Nanobody design against a YdhG-like protein from Pelagimonas

The target is a YdhG-like domain-containing protein from Pelagimonas, possibly just one domain of it. The site combines a helical surface near its N-terminus with neighboring strands.

Target sequence: MDAQITAELDAAVVELLLEICPEVRFVPKYGGKLFEAVAGDASSQFGGYFFYKNHMNIEFTKGVNLADPTGILHGAGKLRRHIKITSMQELQTAAVRELIGQAADRA

Starting nanobody sequence: EVQLQASGGGLVQAGGSLRLSCAASRSIGNMLQMGWYRQAPGKQRELVASITRFDMEIYPDSVKGRFAISRDNAENTVYLQMNSLKPEDTAVYYCNTLLTRTLQFWGQGTQVTVSS

This is the structural model for those sequences.
Amino acid sequence: MDAQITAELDAAVVELLLEICPEVRFVPKYGGKLFEAVAGDASSQFGGYFFYKNHMNIEFTKGVNLADPTGILHGAGKLRRHIKITSMQELQTAAVRELIGQAADRA
Amino acid sequence: EVQLQASGGGLVQAGGSLRLSCAASRSIGNMLQMGWYRQAPGKQRELVASITRFDMEIYPDSVKGRFAISRDNAENTVYLQMNSLKPEDTAVYYCNTLLTRTLQFWGQGTQVTVSS
Repeated sequence: MDAQITAELDAAVVELLLEICPEVRFVPKYGGKLFEAVAGDASSQFGGYFFYKNHMNIEFTKGVNLADPTGILHGAGKLRRHIKITSMQELQTAAVRELIGQAADRA
Repeated sequence: EVQLQASGGGLVQAGGSLRLSCAASRSIGNMLQMGWYRQAPGKQRELVASITRFDMEIYPDSVKGRFAISRDNAENTVYLQMNSLKPEDTAVYYCNTLLTRTLQFWGQGTQVTVSS
């Protein structure tokens, strides 16, 4: 993914997460960061964001439990689901914000 | 208002190293992002390195493995370590900070010239 676009998406994810969950911490992980709702409590980790060659994923640890009326969650795992993001426009939708809000509330 | 002062540019032989510094007039710990951009004559300004509030580092392929961004929140300073410099790295280098996604500040440029 282009470095300028990656930098813009990263800043936007950070801002969005802090707006929804002001106490969130970002825990380093290869290729991205985990969202931790309670500082120092690994069991409070509810998702993360990760950059790939052509997109960013926002992952939800227990994404199977989220209401997804617009159908943007992907994944075949037992619990984990993700959203694929290729642009700021995709990131800045009500559907994405709603999913993050649900995940943070359940954390 | 954030004032940024870039320094550390100069003339260096190909294969050499330089370290750029960007001193901020205010605390940098809560800024969303700080970064370095460069502009060569006749070209668009391009991102060279970015470090986010939570220390994610972002580099274009042209400098990855050669350049390293870092920050010191106690000194309100961001650094760019440039190694294995090539003549194509010749440009004016600018530091930048993003206080919010829509509010950013730019420093004055510092010239980096890499001779063959």

All structures and effects on binding described here are computed rather than measured. Numbering runs sequentially along each chain, not by an antibody scheme, and every mutation is in the binder.

What happens when the starting design receives L32H, Q33V and R101V? The step is predicted to be strongly deleterious. In the binder's CDR1, Leu32 originally rests on target Val14 and Glu15, and Gln33 hydrogen-bonds to the backbone of target Ala7. In CDR3, Arg101 forms a salt bridge with target Glu15. Valine side chains can supply neither polar interaction, which may be why the variant cannot be placed reliably on the target.

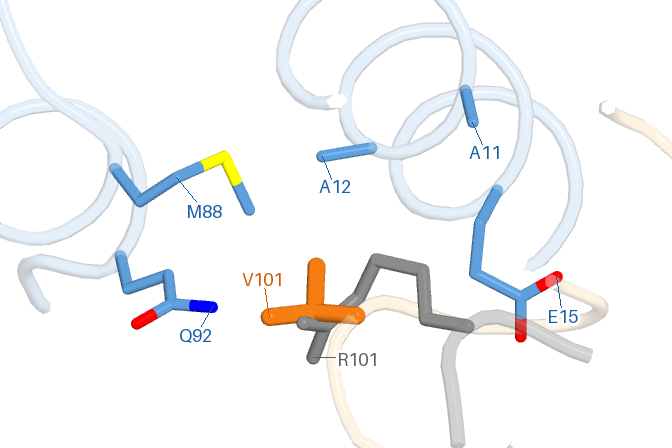
R101V near target Ala11, Ala12 and Glu15, with the old side chain gray, the new one orange and target residues blue. In every panel, a dashed line is a polar contact in that particular model; the text goes by what most predictions agree on, which may be fewer bonds.

How do Y59M and L98I fare on the starting design? They are computed to be highly unfavorable. Tyr59 in CDR2 only grazes target Ala3, as Leu98 in CDR3 does target Ala11. Such light contacts do not explain why the variant lacks a dependable binding mode.

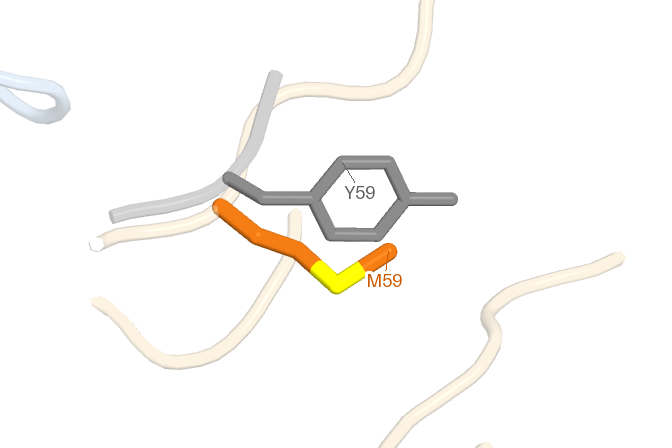
Y59M, with no target residue close enough to be drawn.

What follows from S50W, L98V and R101Y? The predicted effect is severely deleterious, and the new contacts are uncertain. Tyrosine lacks the charge that pairs binder Arg101 with target Glu15. Tryptophan may also crowd the spot where the small Ser50 of CDR2 brushes target Ala7, but the mutations' effects cannot be separated.

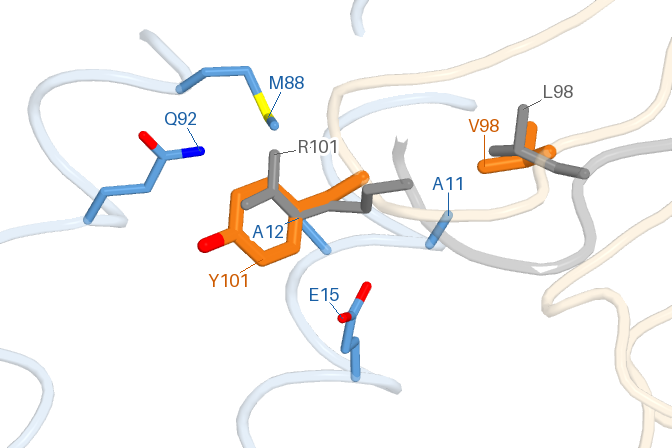
R101Y and L98V beside target Ala11, Ala12, Glu15 and Met88.

What do F54T, M56D and R101Q do? Together they are computed to be very unfavorable, yielding no trustworthy complex. In CDR2, Phe54 normally lies against target Val14, Leu18 and Phe26, and Met56 against target Asp10, Gly32, Lys33 and Tyr49. Short polar replacements probably sacrifice this packing, and the new aspartate could repel target Asp10. Glutamine also gives up the CDR3 salt bridge.

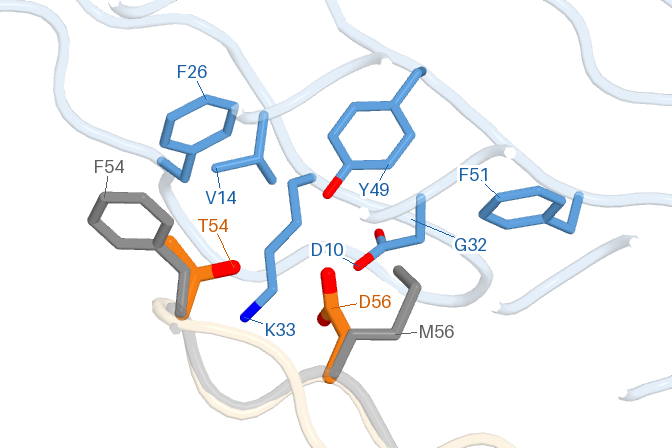
F54T and M56D among target Asp10, Val14, Phe26, Lys33 and Tyr49.

How does the design respond to Y59D with L98V? This pair is predicted to be strongly deleterious. Both original side chains make only marginal contact, with target Ala3 and Ala11 respectively, and the variant has no reliable placement. They might support the nanobody's own structure, but the contacts offer no explanation.

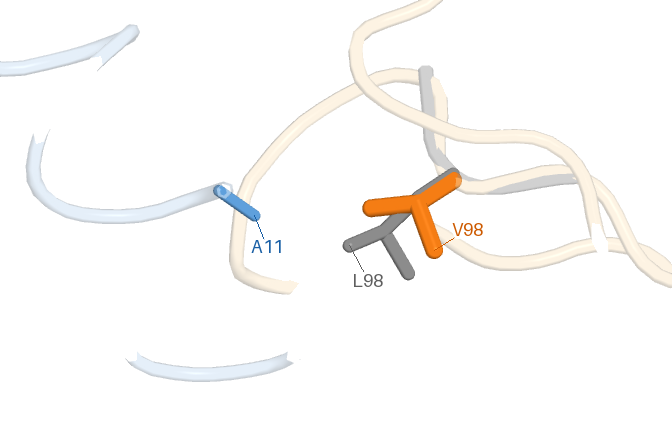
L98V next to target Ala11.

What is the effect of T52K and D55T in CDR2? It is computed to be highly unfavorable, leaving the interface undefined. Binder Thr52 hydrogen-bonds to target Asp10, while binder Asp55 lightly touches target Lys33. Although lysine complements aspartate in charge, it may be too long for a space that threonine already spans.

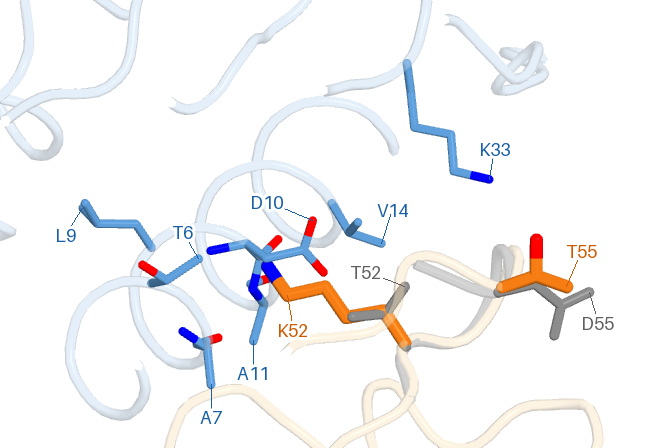
T52K and D55T with target Ala7, Asp10, Val14 and Lys33.

Where do S50A, F54R and I58M lead? The result is predicted to be severely deleterious, with no convincing bound arrangement. Arginine brings a charge to the hydrophobic target patch of Val14, Leu18 and Phe26, a plausible cost. The step also alters binder Ile58, which sits against target Ala3, Thr6 and Ala7, and removes the hydroxyl of binder Ser50, so the blame may be shared.

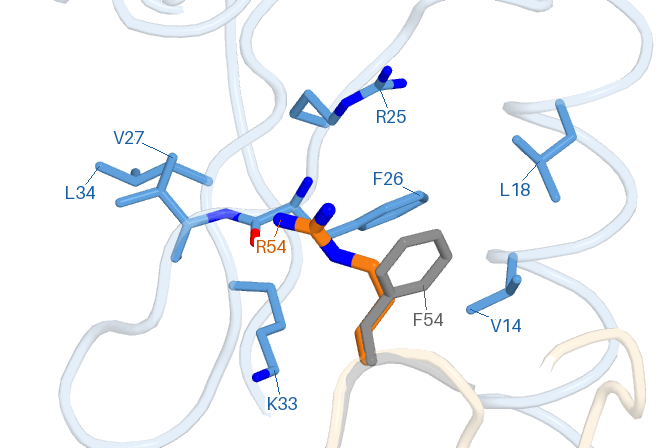
F54R facing target Val14, Leu18, Phe26 and Lys33.

What about L32P, F54G and L98I? These are computed to be very unfavorable, and the variant's position is uncertain. Binder Leu32 and Phe54 both cover target Val14 in the starting design. Glycine removes the aromatic ring and proline restricts the backbone, so both packing and loop shape may suffer.

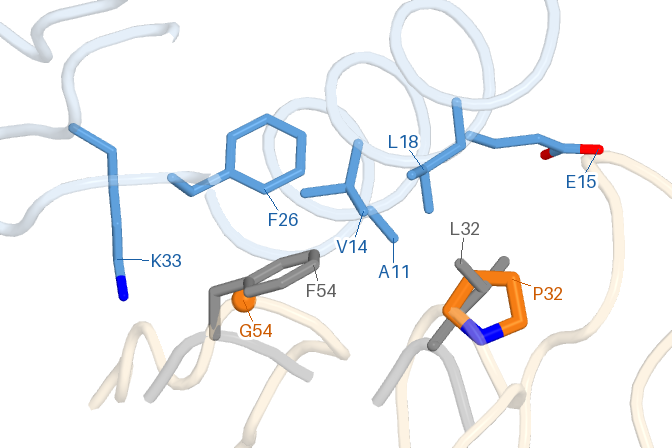
F54G and L32P near target Val14, Glu15, Leu18 and Phe26.

How do L32N and T52H compare with the starting residues? They are predicted to be strongly deleterious, and no new contacts can be trusted. Asparagine offers target Val14 a polar amide in place of leucine's hydrocarbon. Histidine can form hydrogen bonds, but its ring may not fit where binder Thr52 meets target Asp10.

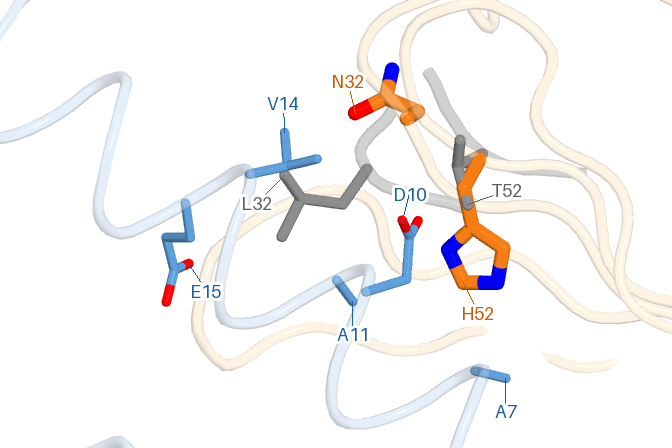
T52H and L32N beside target Asp10, Val14 and Glu15.

What comes of R53M, F54L and I58V in CDR2? The step is computed to be unfavorable. Binder Met53 skims target Leu18, as arginine does. Binder Leu54 still reaches target Val14 and Phe26 and lies against Lys33, but loses the target's Leu18 and the backbone hydrogen bond to its Lys33. Binder Val58 keeps target Ala3 and Thr6 but not Ala7.

Elsewhere, binder Met56 loses its packing with target Gly32, as does binder Arg101 with target Ala11 and Glu15. The smaller side chains seem to fill the site less completely, although they remain hydrophobic.

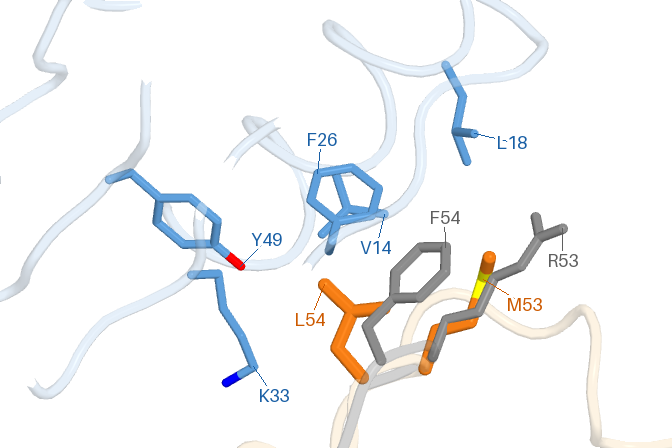
F54L and R53M with target Val14, Leu18, Phe26 and Lys33.

What happens with L32Y and R101K? The prediction is strongly deleterious, without a dependable complex. Lysine keeps the positive charge, but may not reproduce the way binder Arg101 lies along target Ala11 and Ala12 while pairing with target Glu15. Alternatively, tyrosine may be too bulky for leucine's place against target Val14.

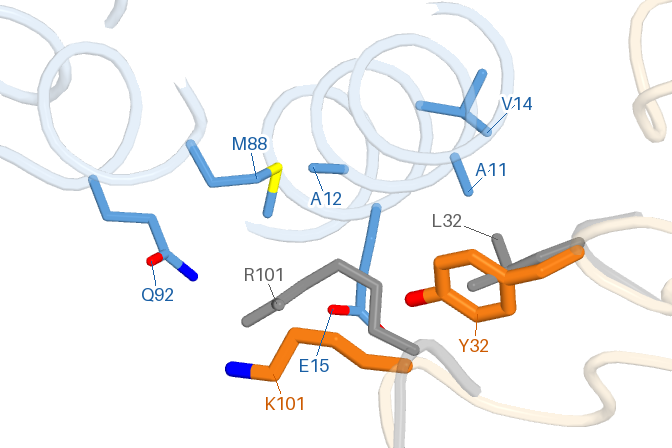
R101K and L32Y near target Ala11, Ala12, Val14 and Glu15.

How does the combination L32I, R53H and Y59W turn out? It is computed to be highly unfavorable, and its binding mode is unresolved. Isoleucine branches closer to the backbone than leucine, which could disturb packing against target Val14 and Glu15. Binder Arg53 and Tyr59 scarcely reach target Leu18 and Ala3, so their contacts reveal little.

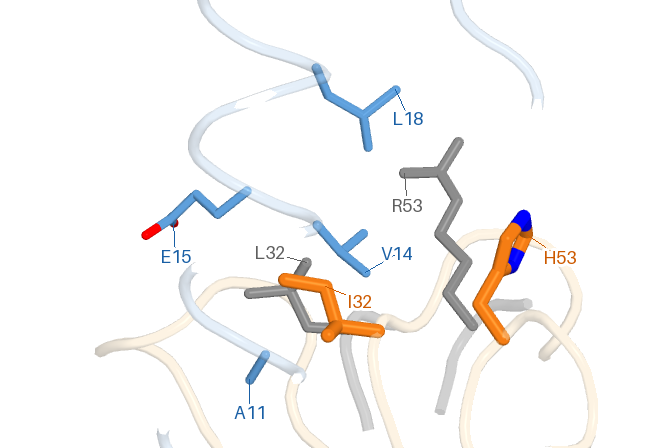
L32I and R53H alongside target Val14, Glu15 and Leu18.

What do Q33W and T100N bring? Their effect is predicted to be severely deleterious, with no clear placement on the target. Binder Gln33 approaches closely enough to hydrogen-bond to the backbone of target Ala7, and a rigid indole may not fit there. Thr100 in CDR3 has only a glancing contact with target Glu15, though its mutation could also contribute.

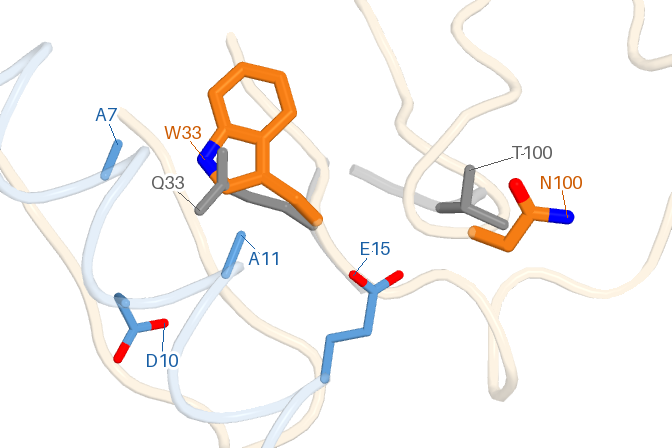
Q33W and T100N by target Ala7, Asp10, Ala11 and Glu15.

How do L32R, S50N and Y59D perform? They are computed to be very unfavorable, giving no credible interface. Arginine could in principle pair with target Glu15, but may match target Val14 less well than leucine does. The other mutations replace residues with faint contacts to target Ala7 and Ala3, and their share is unknown.

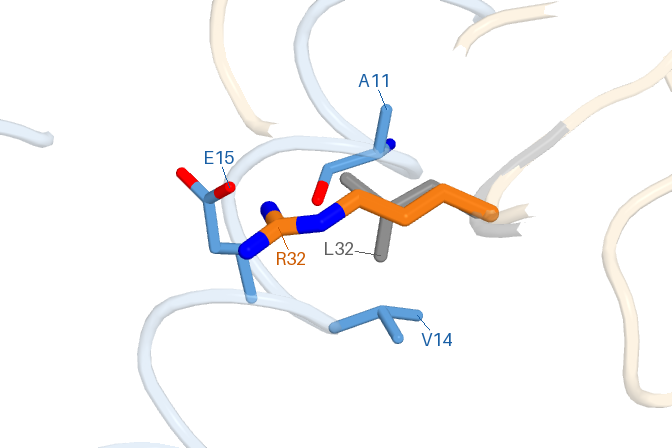
L32R near target Ala11, Val14 and Glu15.

What results from D55N and I58L? The pair is predicted to be strongly deleterious, and the variant cannot be positioned with confidence. Asparagine removes a negative charge near target Lys33, while leucine shifts the branching against target Ala3, Thr6 and Ala7. The contacts do not readily explain so large an effect from such conservative mutations.

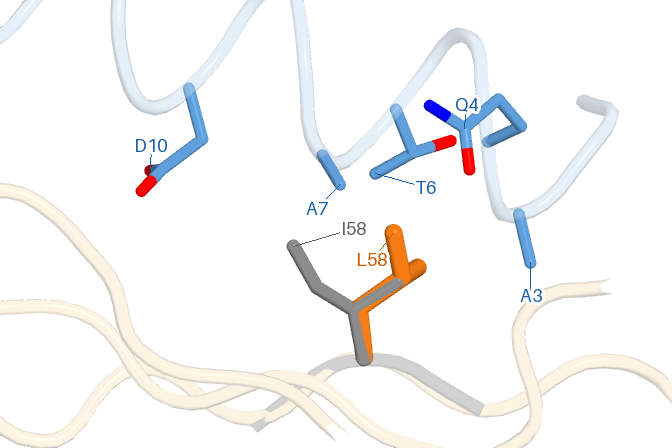
I58L beside target Ala3, Thr6, Ala7 and Asp10.

What happens with R53I and M56F? This step is computed to be highly favorable. At binder position 53, a light touch on target Leu18 becomes one on target Val14. Binder Phe56 keeps methionine's contact with target Lys33 and trades the target's Asp10, Gly32 and Tyr49 for its Phe26. Binder Gln33 gains packing against target Ala11.

There are losses too: the hydrogen bond from framework Tyr37 to target Gln4, the packing of binder Thr52 on target Asp10, and the backbone hydrogen bond between binder Phe54 and target Lys33. New aromatic packing may outweigh these, but neither mutation is tested alone. Both are carried forward in the best design so far.

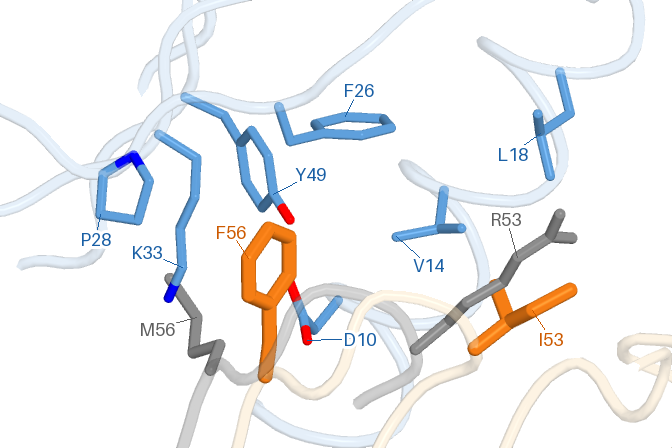
M56F and R53I among target Val14, Leu18, Phe26, Pro28 and Lys33.

How does this design respond to I58F and Y59T? They are predicted to be severely deleterious, leave no reliable complex and are not kept. Binder Ile58 here nestles against target Ala3, Thr6, Ala7 and Asp10. A phenyl ring may be too large for that helical surface, although the loss of binder Tyr59 could matter as well.

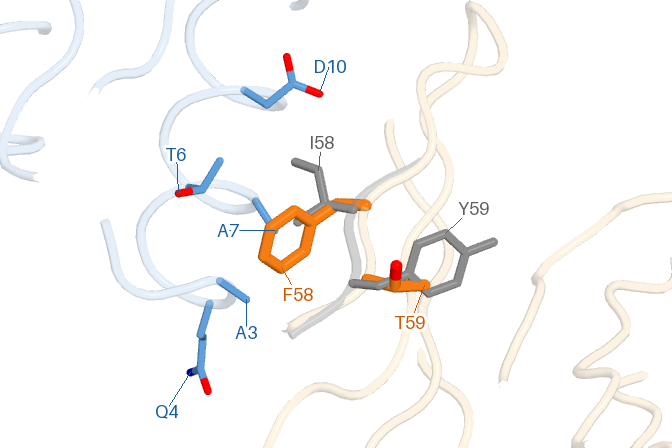
I58F and Y59T near target Ala3, Thr6, Ala7 and Asp10.

What is the effect of T52N and T102S? It is predicted to be beneficial. In the best design so far, binder Thr52 only brushes target Asp10, whereas Asn52 hydrogen-bonds to it. Binder Arg101 gains packing with target Ala11 and Glu15, while binder Gln33 loses its packing with target Ala11. Position 102 in CDR3 has no lasting target contact before or after. The compact amide reaching the carboxylate is therefore the likelier cause, though it is not isolated, and both mutations are kept.

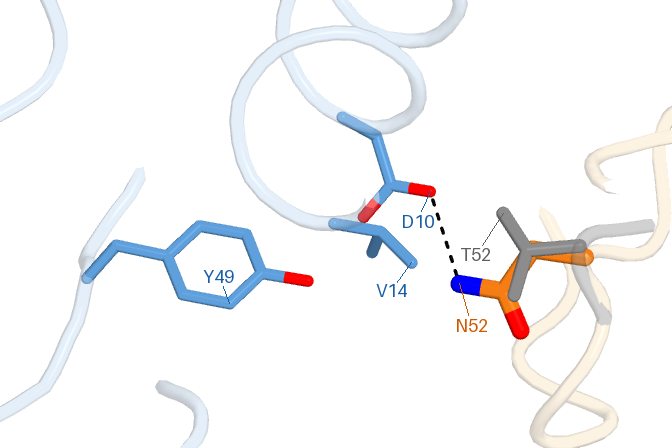
T52N with target Asp10, Val14 and Tyr49.

What follows when M34S, I53R and F56M are added? The step is computed to be favorable, and all three are kept. Binder Arg53 now packs against target Leu18, which isoleucine only grazes. Binder Met56 gives up phenylalanine's contacts with target Phe26 and Pro28, retains target Lys33, and reaches target Asp10, Gly32, Tyr49 and Phe51. Position 34 in CDR1 makes no persistent target contact with either side chain.

Binder Gln33 gains a hydrogen bond to target Asp10 and packing with target Ala11, and binder Asn52 settles against target Asp10. The binder's Leu32, Leu47 and Ile58 lose packing with target Ala11, Gln4 and Ala3, respectively. Two of these mutations undo an earlier favorable step, so the preferred residues at 53 and 56 may depend on neighbors such as binder Asn52, or M34S may help indirectly.

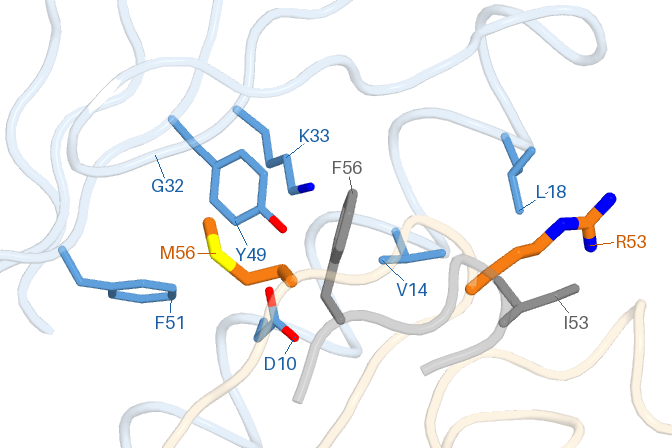
F56M and I53R among target Asp10, Leu18, Lys33, Tyr49 and Phe51.

This design is the best overall. It differs from the start by M34S, T52N and T102S, a combination predicted to be strongly beneficial, and its interface is modelled with confidence.

Final sequence: EVQLQASGGGLVQAGGSLRLSCAASRSIGNMLQSGWYRQAPGKQRELVASINRFDMEIYPDSVKGRFAISRDNAENTVYLQMNSLKPEDTAVYYCNTLLTRSLQFWGQGTQVTVSS

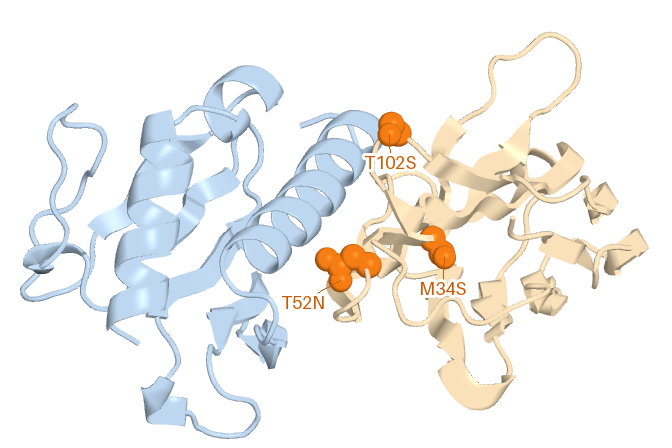
The final complex, with the target pale blue, the binder pale orange and side chains that differ from the start as orange spheres.

Against this target, the predictions favor a binder whose CDR2 spans helix and strands. An aromatic Phe54 covers target Val14, Leu18, Val24, Arg25 and Phe26, with a backbone hydrogen bond to target Lys33. Binder position 56 suits a large hydrophobic side chain, methionine alongside Arg53 or phenylalanine alongside Ile53, and Ile58 fits against target Thr6, Ala7 and Asp10. Modestly sized hydrogen-bonding groups are favored around target Asp10: binder Gln33 and Asn52 both bond to it, and also to the target's Ala7 backbone and Tyr49, respectively. Binder Leu32 supplies nonpolar packing on target Val14, and binder Arg101 a salt bridge to target Glu15.

The predictions disfavor combinations that shrink or charge binder position 54, put bulky residues at 33, 50 or 52, place an acid at 56, or replace Leu32, Ile58 or Arg101, even with close relatives. Changing binder Tyr59 and Leu98 together is also disfavored despite their slight contacts. Because every step changes several residues, these preferences are firmer for the combinations than for any single position.